# Reading a minibinder interface, one variant at a time

The target is a plant 3-oxoacyl-[acyl-carrier-protein] reductase, possibly a single domain of it: MFFFIKLGRIINIASVVGLTGNAGQANYAAAKAGVIGFTKTVAREYASRNINANVIAPGFIASDMTAELGEELEKKILSNIPLGRYGRPEDVAGLVEFLALSPAASYITGQVLTIDGGMVITGLDLNKDRWLGKSL

The starting design is a 64-residue minibinder: NDDEIIEQELPIIITFFKEPGDDGKIERKIKALIKKKFDKFIEREEKLKSKRRTIVKYEFVVIN

Backbone model:
């Protein structure tokens, strides 16, 4: 048999906005949060059928829209991203490929996998100076 | 025994919930990757109307 392990893979693309919300985006945030809850339910119900279900939650990914931002707005956005840059479409596609195709992903189900350059890891406040001040 | 029934393939489903103005770059990269691995896949697009917005559900379905 030359086929790999037969395992169903459901991958739903949401957004970090479904985790954090964003001002002016209530309907968008609610929809993306709903995808998260739905996917977790699917993961529980379909595990016995050999089907994994996961959410990818991208942050800011380079697009035609981000290319048209003014320099000052771009600096503000990037200051909230620890890696200091937008993600690329290839970054999201690579995670999808891993979750969809890799045997190494077979134990990953019911998860929300952020791919956001570290943007939402604090959830509250990203304050490098405060941490360094306390350490020093 | 029912070997034909047992050999049902399990799907790979990748779903995006797109907003207007999405440039589709992520989807094209994913499509290119899927095409390298599989000879056959299905693309589905469905417009989901909710009140005052249209959200596009776009999915790749791989059935081997």
């Amino acid at each position: 048999m030359f086929f790999f392990i037969k395992l169903g893979r459901i991958i739903n693309i949401a957004s970090v906005v479904g985790l954090t919300g964003n001002a002016g985006q209530a309907n968008y945030a609610a929809a993306k949060a709903g995808v998260i809850g739905f996917t977790k339910t699917v993961a529980r119900e379909y595990a016995s059928r050999n089907i994994n279900a996961n959410v990818i939650a991208p942050g800011f990914i380079a697009s035609d829209m981000t290319a048209e931002l003014g320099e000052e707005l771009e600096k503000k956005i990037l200051s909230n991203i620890p890696l200091g840059r937008y993600g690329r479409p290839e970054d999201v596609a690579g995670l999808v490929e891993f979750l969809a195709l890799s045997p190494a992903a077979s134990y990953i189900t019911g998860q929300v996998l952020t791919i956001d350059g570290g943007m939402v890891i604090t959830g509250l406040d990203l304050n490098k100076d405060r941490w360094l001040g306390k350490s020093l | 025994n029912d070997d034909e029934i047992i050999e049902q393939e399990l799907p790979i489903i990748i779903t995006f919930f797109k907003e207007p103005g999405d440039d589709g770059k992520i989807e094209r990269k994913i499509k290119a990757l899927i095409k390298k691995k599989f000879d056959k896949f299905i693309e589905r697009e469905e417009k989901l109307k909710s009140k005052r917005r249209t959200i596009v559900k776009y999915e790749f379905v791989v059935i081997n």

At the start, the binder's first strand pairs with the target's strand from Arg9 to Ile13 through backbone hydrogen bonds. The binder's first helix lies against the target's helical stretch from Pro89 to Leu101, while nearby binder residues reach the target's Tyr28, Ser63 and Asp64.

All structures and binding outcomes here are computed, not measured in experiments. Each variant is built from the best design so far and compared with it.

## 1. P11T

The binder's Pro11, in the first strand, shares a backbone hydrogen bond with the target's Arg9. What does P11T do?

It brings a large predicted gain and is kept. Thr11 bonds to the backbones of both Leu7 and Arg9 on the target, and the binder's Ile5 now pairs with the target's Met1 and Phe3. Proline has no amide hydrogen to donate, so replacing it probably lets the strand pairing run on toward the target's N-terminus.

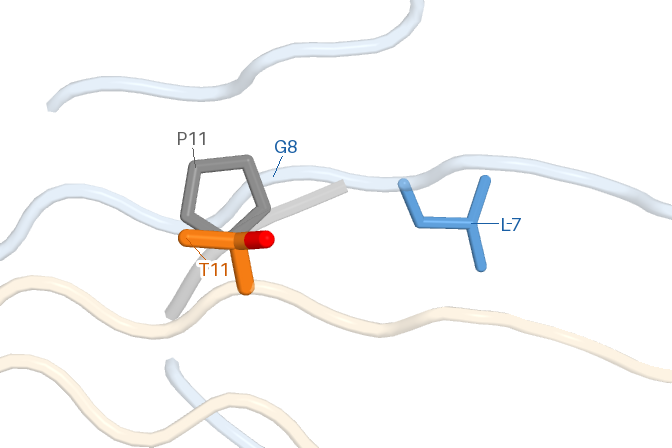
P11T beside the target's Leu7 and Gly8, with the old side chain gray, the new one orange and target residues blue. These views use one predicted model apiece and draw its polar contacts as dashes; only those that persist from model to model count as bonds in the text.

## 2. I13T, E19P and I34L

The binder's Ile13 pairs with the target's Arg9 and Ile11 and touches its Ile10. In a binder loop, Glu19 rests on the target's Tyr28, while the binder's helical Ile34 has no steady partner. How do I13T, E19P and I34L fare together?

The variant is predicted to bind more tightly, and all three carry forward. Thr13 keeps the backbone bonds, Pro19 only grazes the target's Tyr28, and Leu34 reaches the target's Glu97 and Leu101. Better helix packing is plausible, but no single mutation can take the credit.

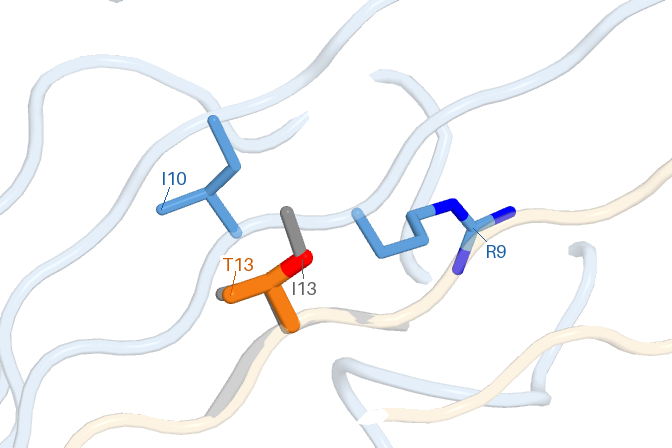
I13T with the target's Arg9 and Ile10.

## 3. K18M

At the end of the binder's first strand, Lys18 just brushes the target's Tyr28 and Lys32. Does K18M matter?

A predicted gain makes this the best design so far. Met18 has no steady target contact, so the cause is unclear, though removing a positive charge near the target's Lys32 may help.

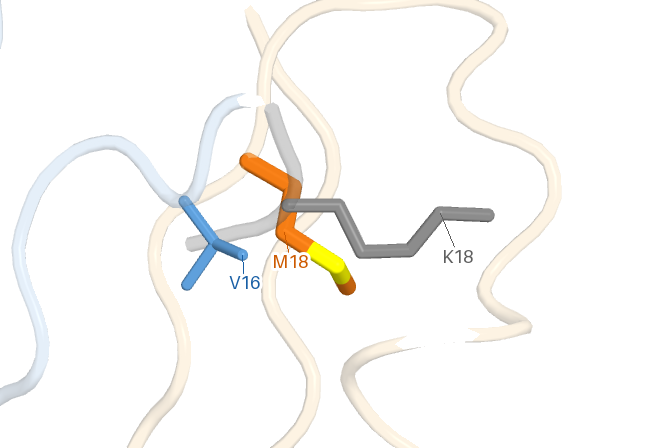
K18M near the target's Val16.

## 4. E9L and F17M

Both positions pair with the target's backbone. The binder's Glu9 also lies against the target's Phe4 and Lys6, and its Phe17 against the target's Asn12 and Val35. What follows from E9L with F17M?

The result is a predicted loss, and both are dropped. Leu9 keeps the same partners, while Met17 adds a backbone bond to the target's Val16 but leaves its Asn12. Losing the negative charge beside the target's Lys6 could be the cost, though the two effects are not separated.

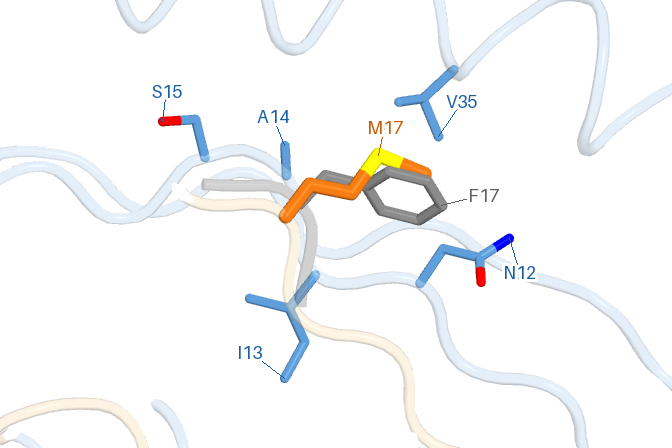
F17M with the target's Asn12 through Ser15 and Val35.

## 5. E7K, L10A and I30L

In the binder's strand, Glu7 pairs with the target's Phe3 and Ile5 and touches its Phe2 and Phe4, and Leu10 meets the target's Leu7. The binder's helical Ile30 sits on the target's Pro89, Val92 and Ala93. What happens with E7K, L10A and I30L?

The predicted loss is large, and the set is discarded. The binder can no longer be placed reliably on the target, so there are no contacts to show whether the reversed charge, shortened side chain or altered branching is responsible.

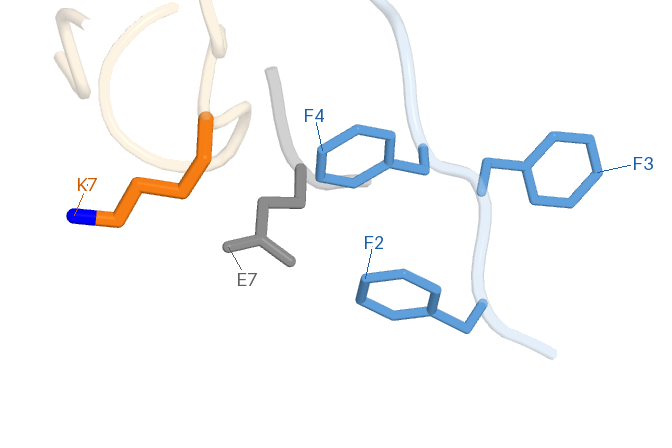
E7K, overlaid on the earlier design's pose, with the target's Phe2, Phe3 and Phe4.

## 6. I12L

The binder's Ile12 extends from the strand to the target's Ala100. What is the effect of I12L, a swap between isomers?

The variant is predicted to bind far more weakly and is set aside. Leu12 still touches the target's Ala100 and adds its Arg9 and Ile11, but the binder's Ile14 slips off the target's Ile11 and Val96. Isoleucine branches at the beta carbon, which favors strands, and leucine may fit this position less well despite its extra contacts.

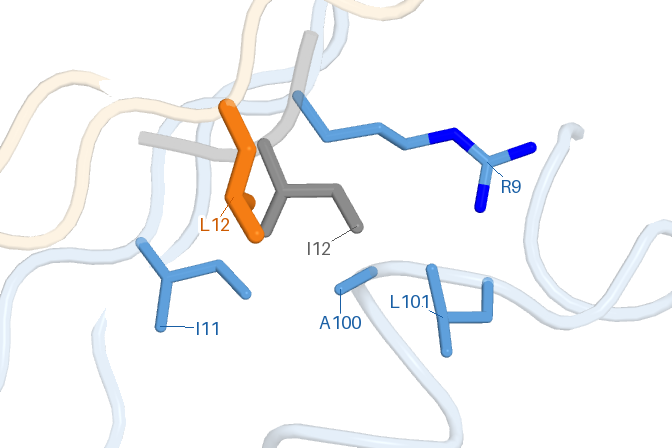
I12L among the target's Arg9, Ile11, Ala100 and Leu101.

## 7. T13R and F17S

The binder's Thr13 and Phe17 both pair with the target's backbone, with their side chains on the target's Ile10 and on its Asn12 and Val35, respectively. How does the interface respond to T13R and F17S?

Predicted binding is about the same, so neither is adopted. Arg13 retains its backbone bonds, and Ser17 gives up the ring's packing but hydrogen-bonds to the target's Lys32. Polar contacts may offset the lost packing.

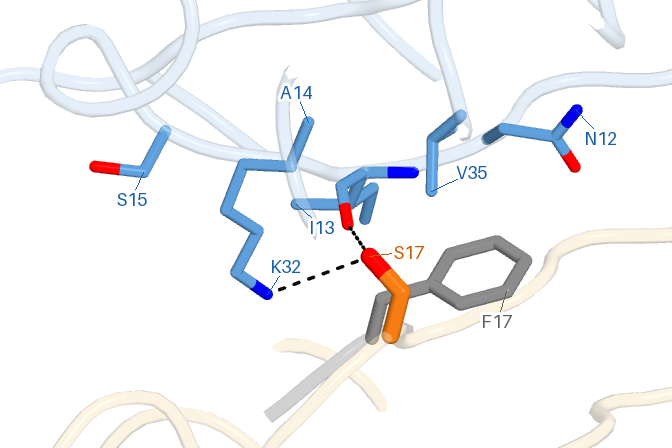
F17S with the target's Asn12 through Ser15, Lys32 and Val35.

## 8. F38Y

Phe38, on the binder's helix, rests against the target's Leu101. What does the added hydroxyl of F38Y do?

It causes a predicted loss, and phenylalanine stays. Tyr38 holds no steady contact with the target, suggesting that a polar tip is poorly suited to this hydrophobic spot.

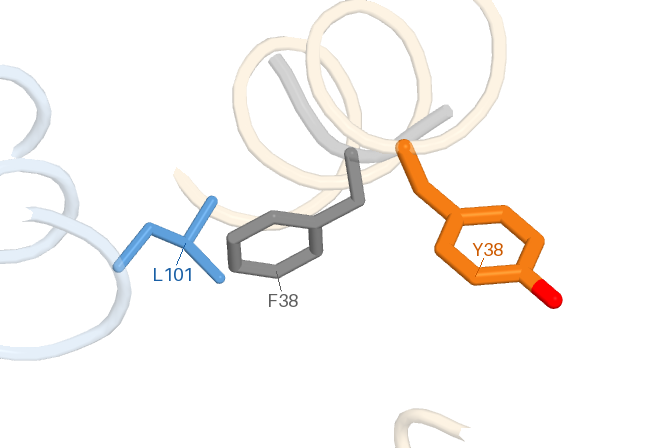
F38Y beside the target's Leu101.

## 9. K29E

The binder's helical Lys29 leans on the target's Pro89. How does reversing its charge with K29E play out?

This variant is predicted to bind more weakly and is not kept. Glu29 still touches the target's Pro89, so charge is the likelier cause. The target's Asp64 and Glu90 are close by, and Lys29 forms a salt bridge with that glutamate in the starting design.

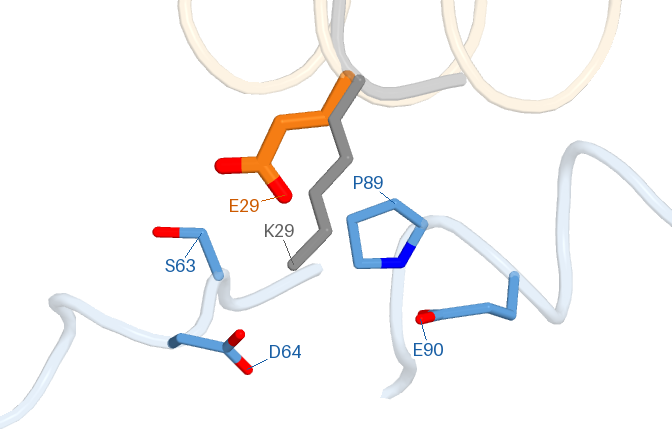
K29E with the target's Ser63, Asp64, Pro89 and Glu90.

## 10. R53V

Arg53, in the binder's third strand, has no lasting contact with the target. What comes of R53V?

The prediction hardly moves, and the mutation is left behind. Val53 does touch the target's Tyr28, but this peripheral contact apparently adds little.

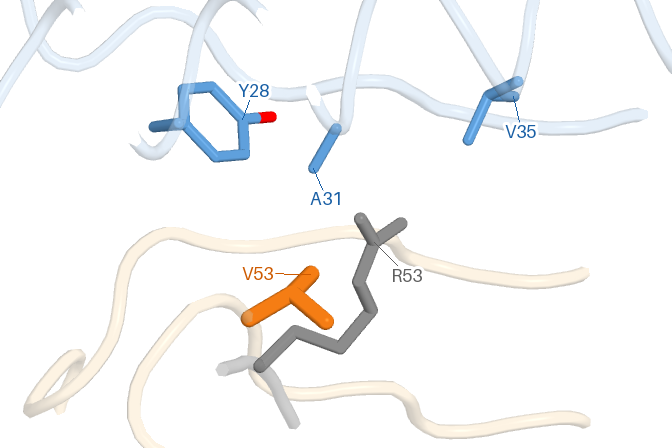
R53V near the target's Tyr28, Ala31 and Val35.

## 11. I5V and L34Y

The binder's Ile5 pairs with the target's Met1 and Phe3 and touches its Phe2. The binder's Leu34 now sits on the target's Ala93, Val96 and Glu97. Where do I5V and L34Y lead?

They lead to a large predicted loss and are dropped. Val5 lacks the bond to the target's Met1, Tyr34 only skims its Val96, and the binder's Ile30 leaves the target's Pro89 and Val92. A frayed strand end or a ring too bulky for the helix interface could each contribute.

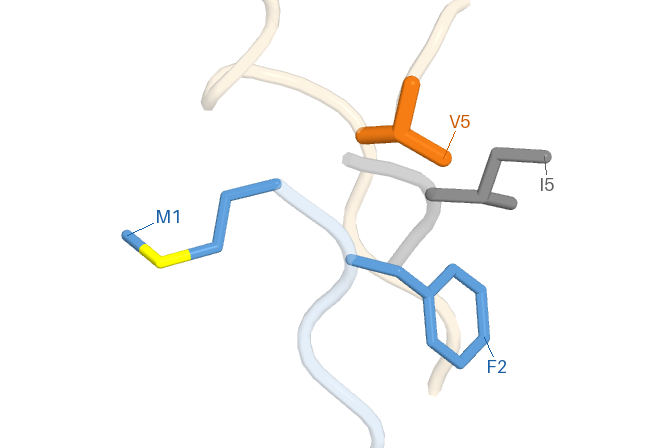
I5V with the target's Met1 and Phe2.

## 12. E9R

The binder's Glu9 pairs with the target's Ile5 and Leu7, its side chain lying on the target's Phe4 and Lys6. What does E9R do alone?

Predicted binding is much weaker, so glutamate remains. Arg9 in the binder keeps its backbone bonds but loses the target's Lys6, and the binder's Ile5 lets go of the target's Met1. Repulsion between the two positive side chains is a likely reason.

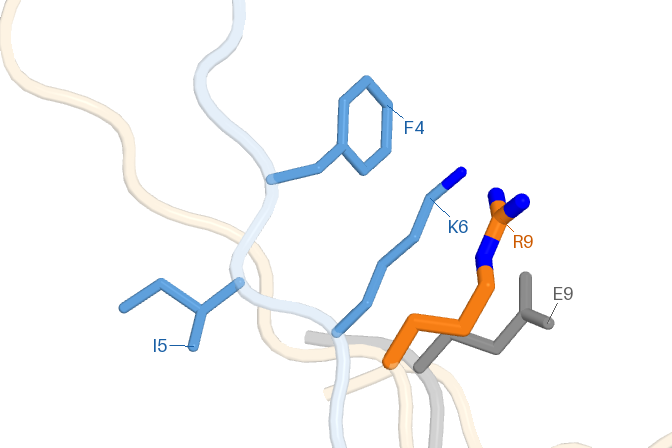
E9R with the target's Phe4, Ile5 and Lys6.

## 13. T15I

The binder's Thr15 bonds to the backbones of the target's Ile11 and Ile13. How does the more hydrophobic T15I compare?

It gives a large predicted loss and is discarded. Ile15 preserves both bonds and presses against the target's Asn12, while the neighboring binder residue Ile14 loses the target's Ile11 and Val96. A small, polar side chain may suit the space beside that asparagine better.

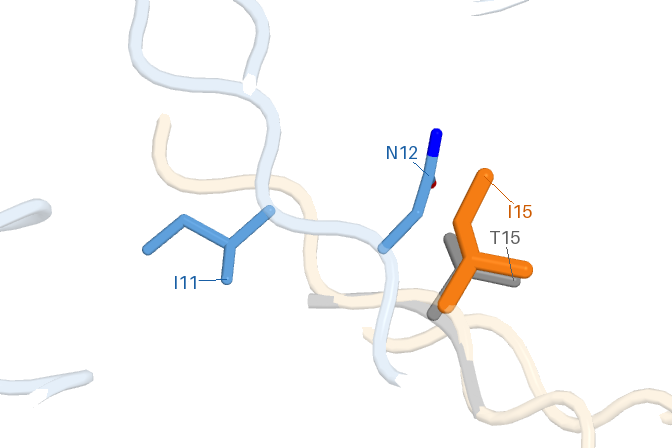
T15I beside the target's Ile11 and Asn12.

## 14. F16Y, F17I and I30Y

The binder's Phe16 touches the target's Ile13, and its Phe17 pairs with the target's strand while meeting Asn12 and Val35 there. The binder's Ile30 covers the target's Pro89, Val92 and Ala93. What results from F16Y, F17I and I30Y?

There is no clear predicted change, and none carries forward. On the target, Ile13 stays in contact with the new Tyr16, Lys32 and Val35 meet Ile17, and Pro89 and Val92 meet Tyr30. These positions may tolerate other large side chains, or opposing effects may cancel.

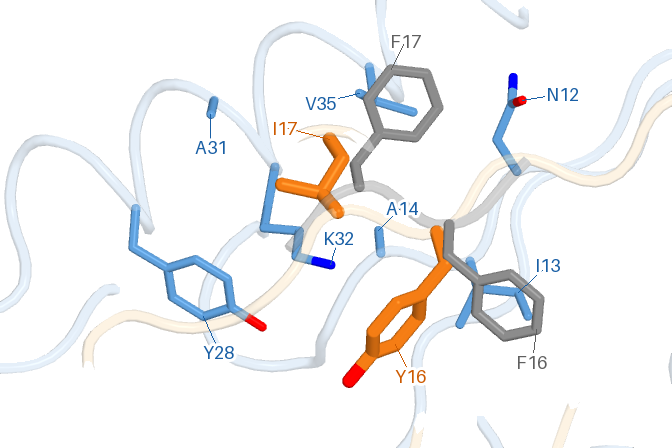
F17I and F16Y with the target's Asn12 through Ala14, Tyr28, Ala31, Lys32 and Val35.

## 15. I5R and E9K

The binder's Ile5 holds the target's Met1 through Phe3, and its Glu9 lies on the target's Phe4 and Lys6. What do I5R and E9K do together?

A large predicted loss rules the pair out. Arg5 hardly reaches the target's Phe2 and Phe3, and Lys9 keeps only backbone bonds. The positive charge at binder position 9 probably hurts, as with E9R, and the loosened strand end may add to the cost.

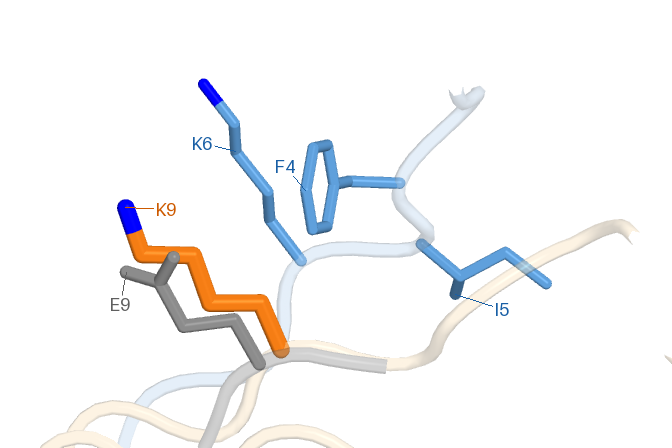
E9K with the target's Phe4, Ile5 and Lys6.

## 16. E9A

E9A trims the binder side chain that lies on the target's Phe4 and Lys6 to a methyl group. What is the outcome?

The variant is predicted to bind more weakly and is not retained. Ala9 keeps its backbone bonds and the target's Phe4 but loses its Lys6. The series suggests that removing the negative charge costs something and reversing it costs more, although no salt bridge appears here.

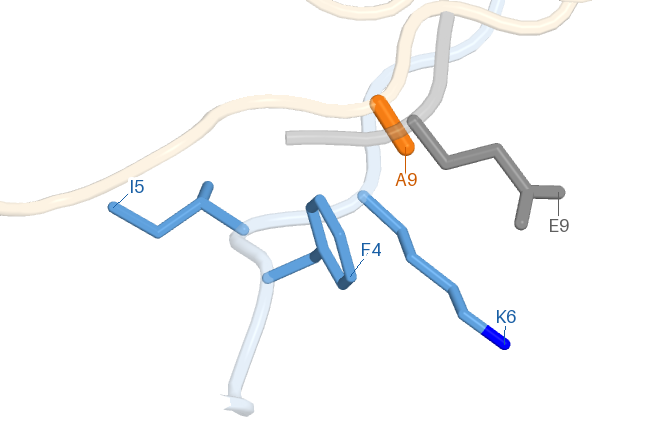
E9A with the target's Phe4, Ile5 and Lys6.

## 17. T11H

The binder's Thr11 pairs with the target's Leu7 and Arg9. Does T11H make a difference?

Predicted binding is essentially unchanged, and threonine stays. His11 makes the same backbone bonds, which supports the idea that the benefit of P11T comes from removing proline.

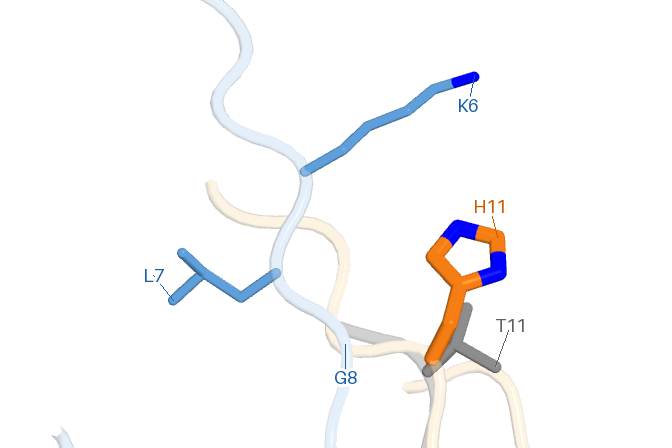
T11H near the target's Lys6, Leu7 and Gly8.

## 18. I14V and I42P

In the binder's strand, Ile14 touches the target's Ile11 and Val96, while Ile42, in a binder loop, has no steady target partner. How do I14V and I42P fare?

A predicted gain makes this the best design so far. Val14 shifts to the target's Ile13, Pro42 makes no steady contact, and the binder's Pro19 settles on the target's Tyr28. An easier strand fit or a stiffer loop might help, but the contacts do not decide between them.

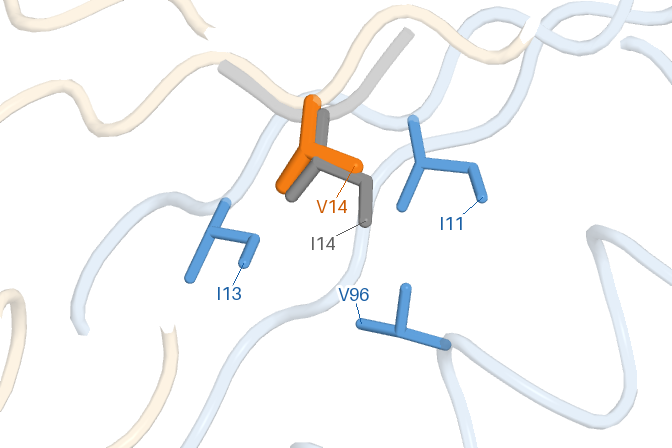
I14V with the target's Ile11, Ile13 and Val96.

## 19. E7N

The binder's Glu7 pairs with the target's Phe3 and Ile5 and touches its Phe4. What does E7N change?

Predicted binding stays about level, and the mutation is not adopted. Asn7 keeps the target's Phe4 and Ile5, though the binder's backbone bonds to its Phe3 from this position, and to its Met1, disappear. A new salt bridge from the binder's Lys25 to the target's Asp64 may compensate.

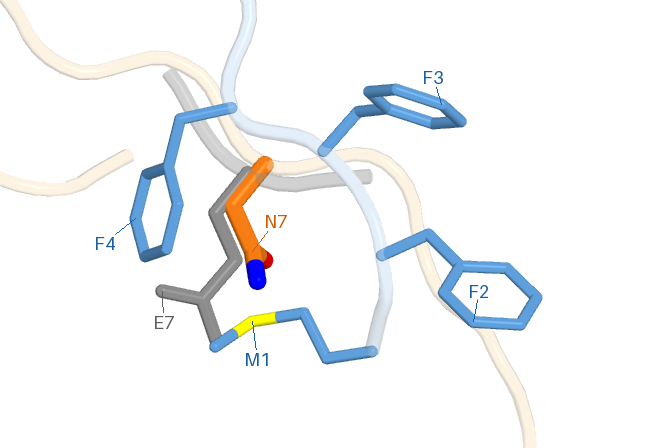
E7N with the target's Met1 through Phe4.

## What this target wants from a binder

The best design overall comes from variant 18 and is predicted to bind far more tightly than the start, with a confidently modelled interface. It carries P11T, I13T, I14V, K18M, E19P, I34L and I42P.

Its sequence is: NDDEIIEQELTITVTFFMPPGDDGKIERKIKALLKKKFDKFPEREEKLKSKRRTIVKYEFVVIN

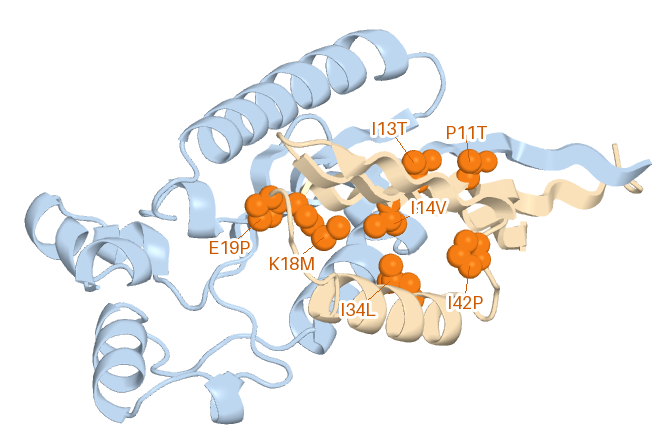
The whole final complex, with the target pale blue, the binder pale orange and side chains that differ from the start as orange spheres.

The predictions favor a long, unbroken binder strand, from Asp3 to Phe17, paired with the target from Met1 to Ile13. Binder position 11 needs a backbone hydrogen-bond donor, which threonine and histidine both supply. Also favored along the binder's strand are glutamate at 9 beside the target's Lys6, isoleucine at 12 facing its Ala100, and threonine at 15 beside its Asn12. Binder positions 13, 16 and 17 look more permissive, though they change only in combinations.

On the binder's helix, the predictions favor hydrophobic side chains, with Ile30, Leu33, Leu34 and Phe38 covering the target from Pro89 to Leu101. The binder's Lys29 and Lys37 complement the target's acidic Asp64 and Glu97.

The modelled results argue against a binder with proline at 11, a positive charge at 9, leucine at 12, isoleucine at 15, glutamate at 29 or tyrosine at 38. Replacing the binder's Ile5 or putting tyrosine at 34 also looks risky, although neither is tested alone.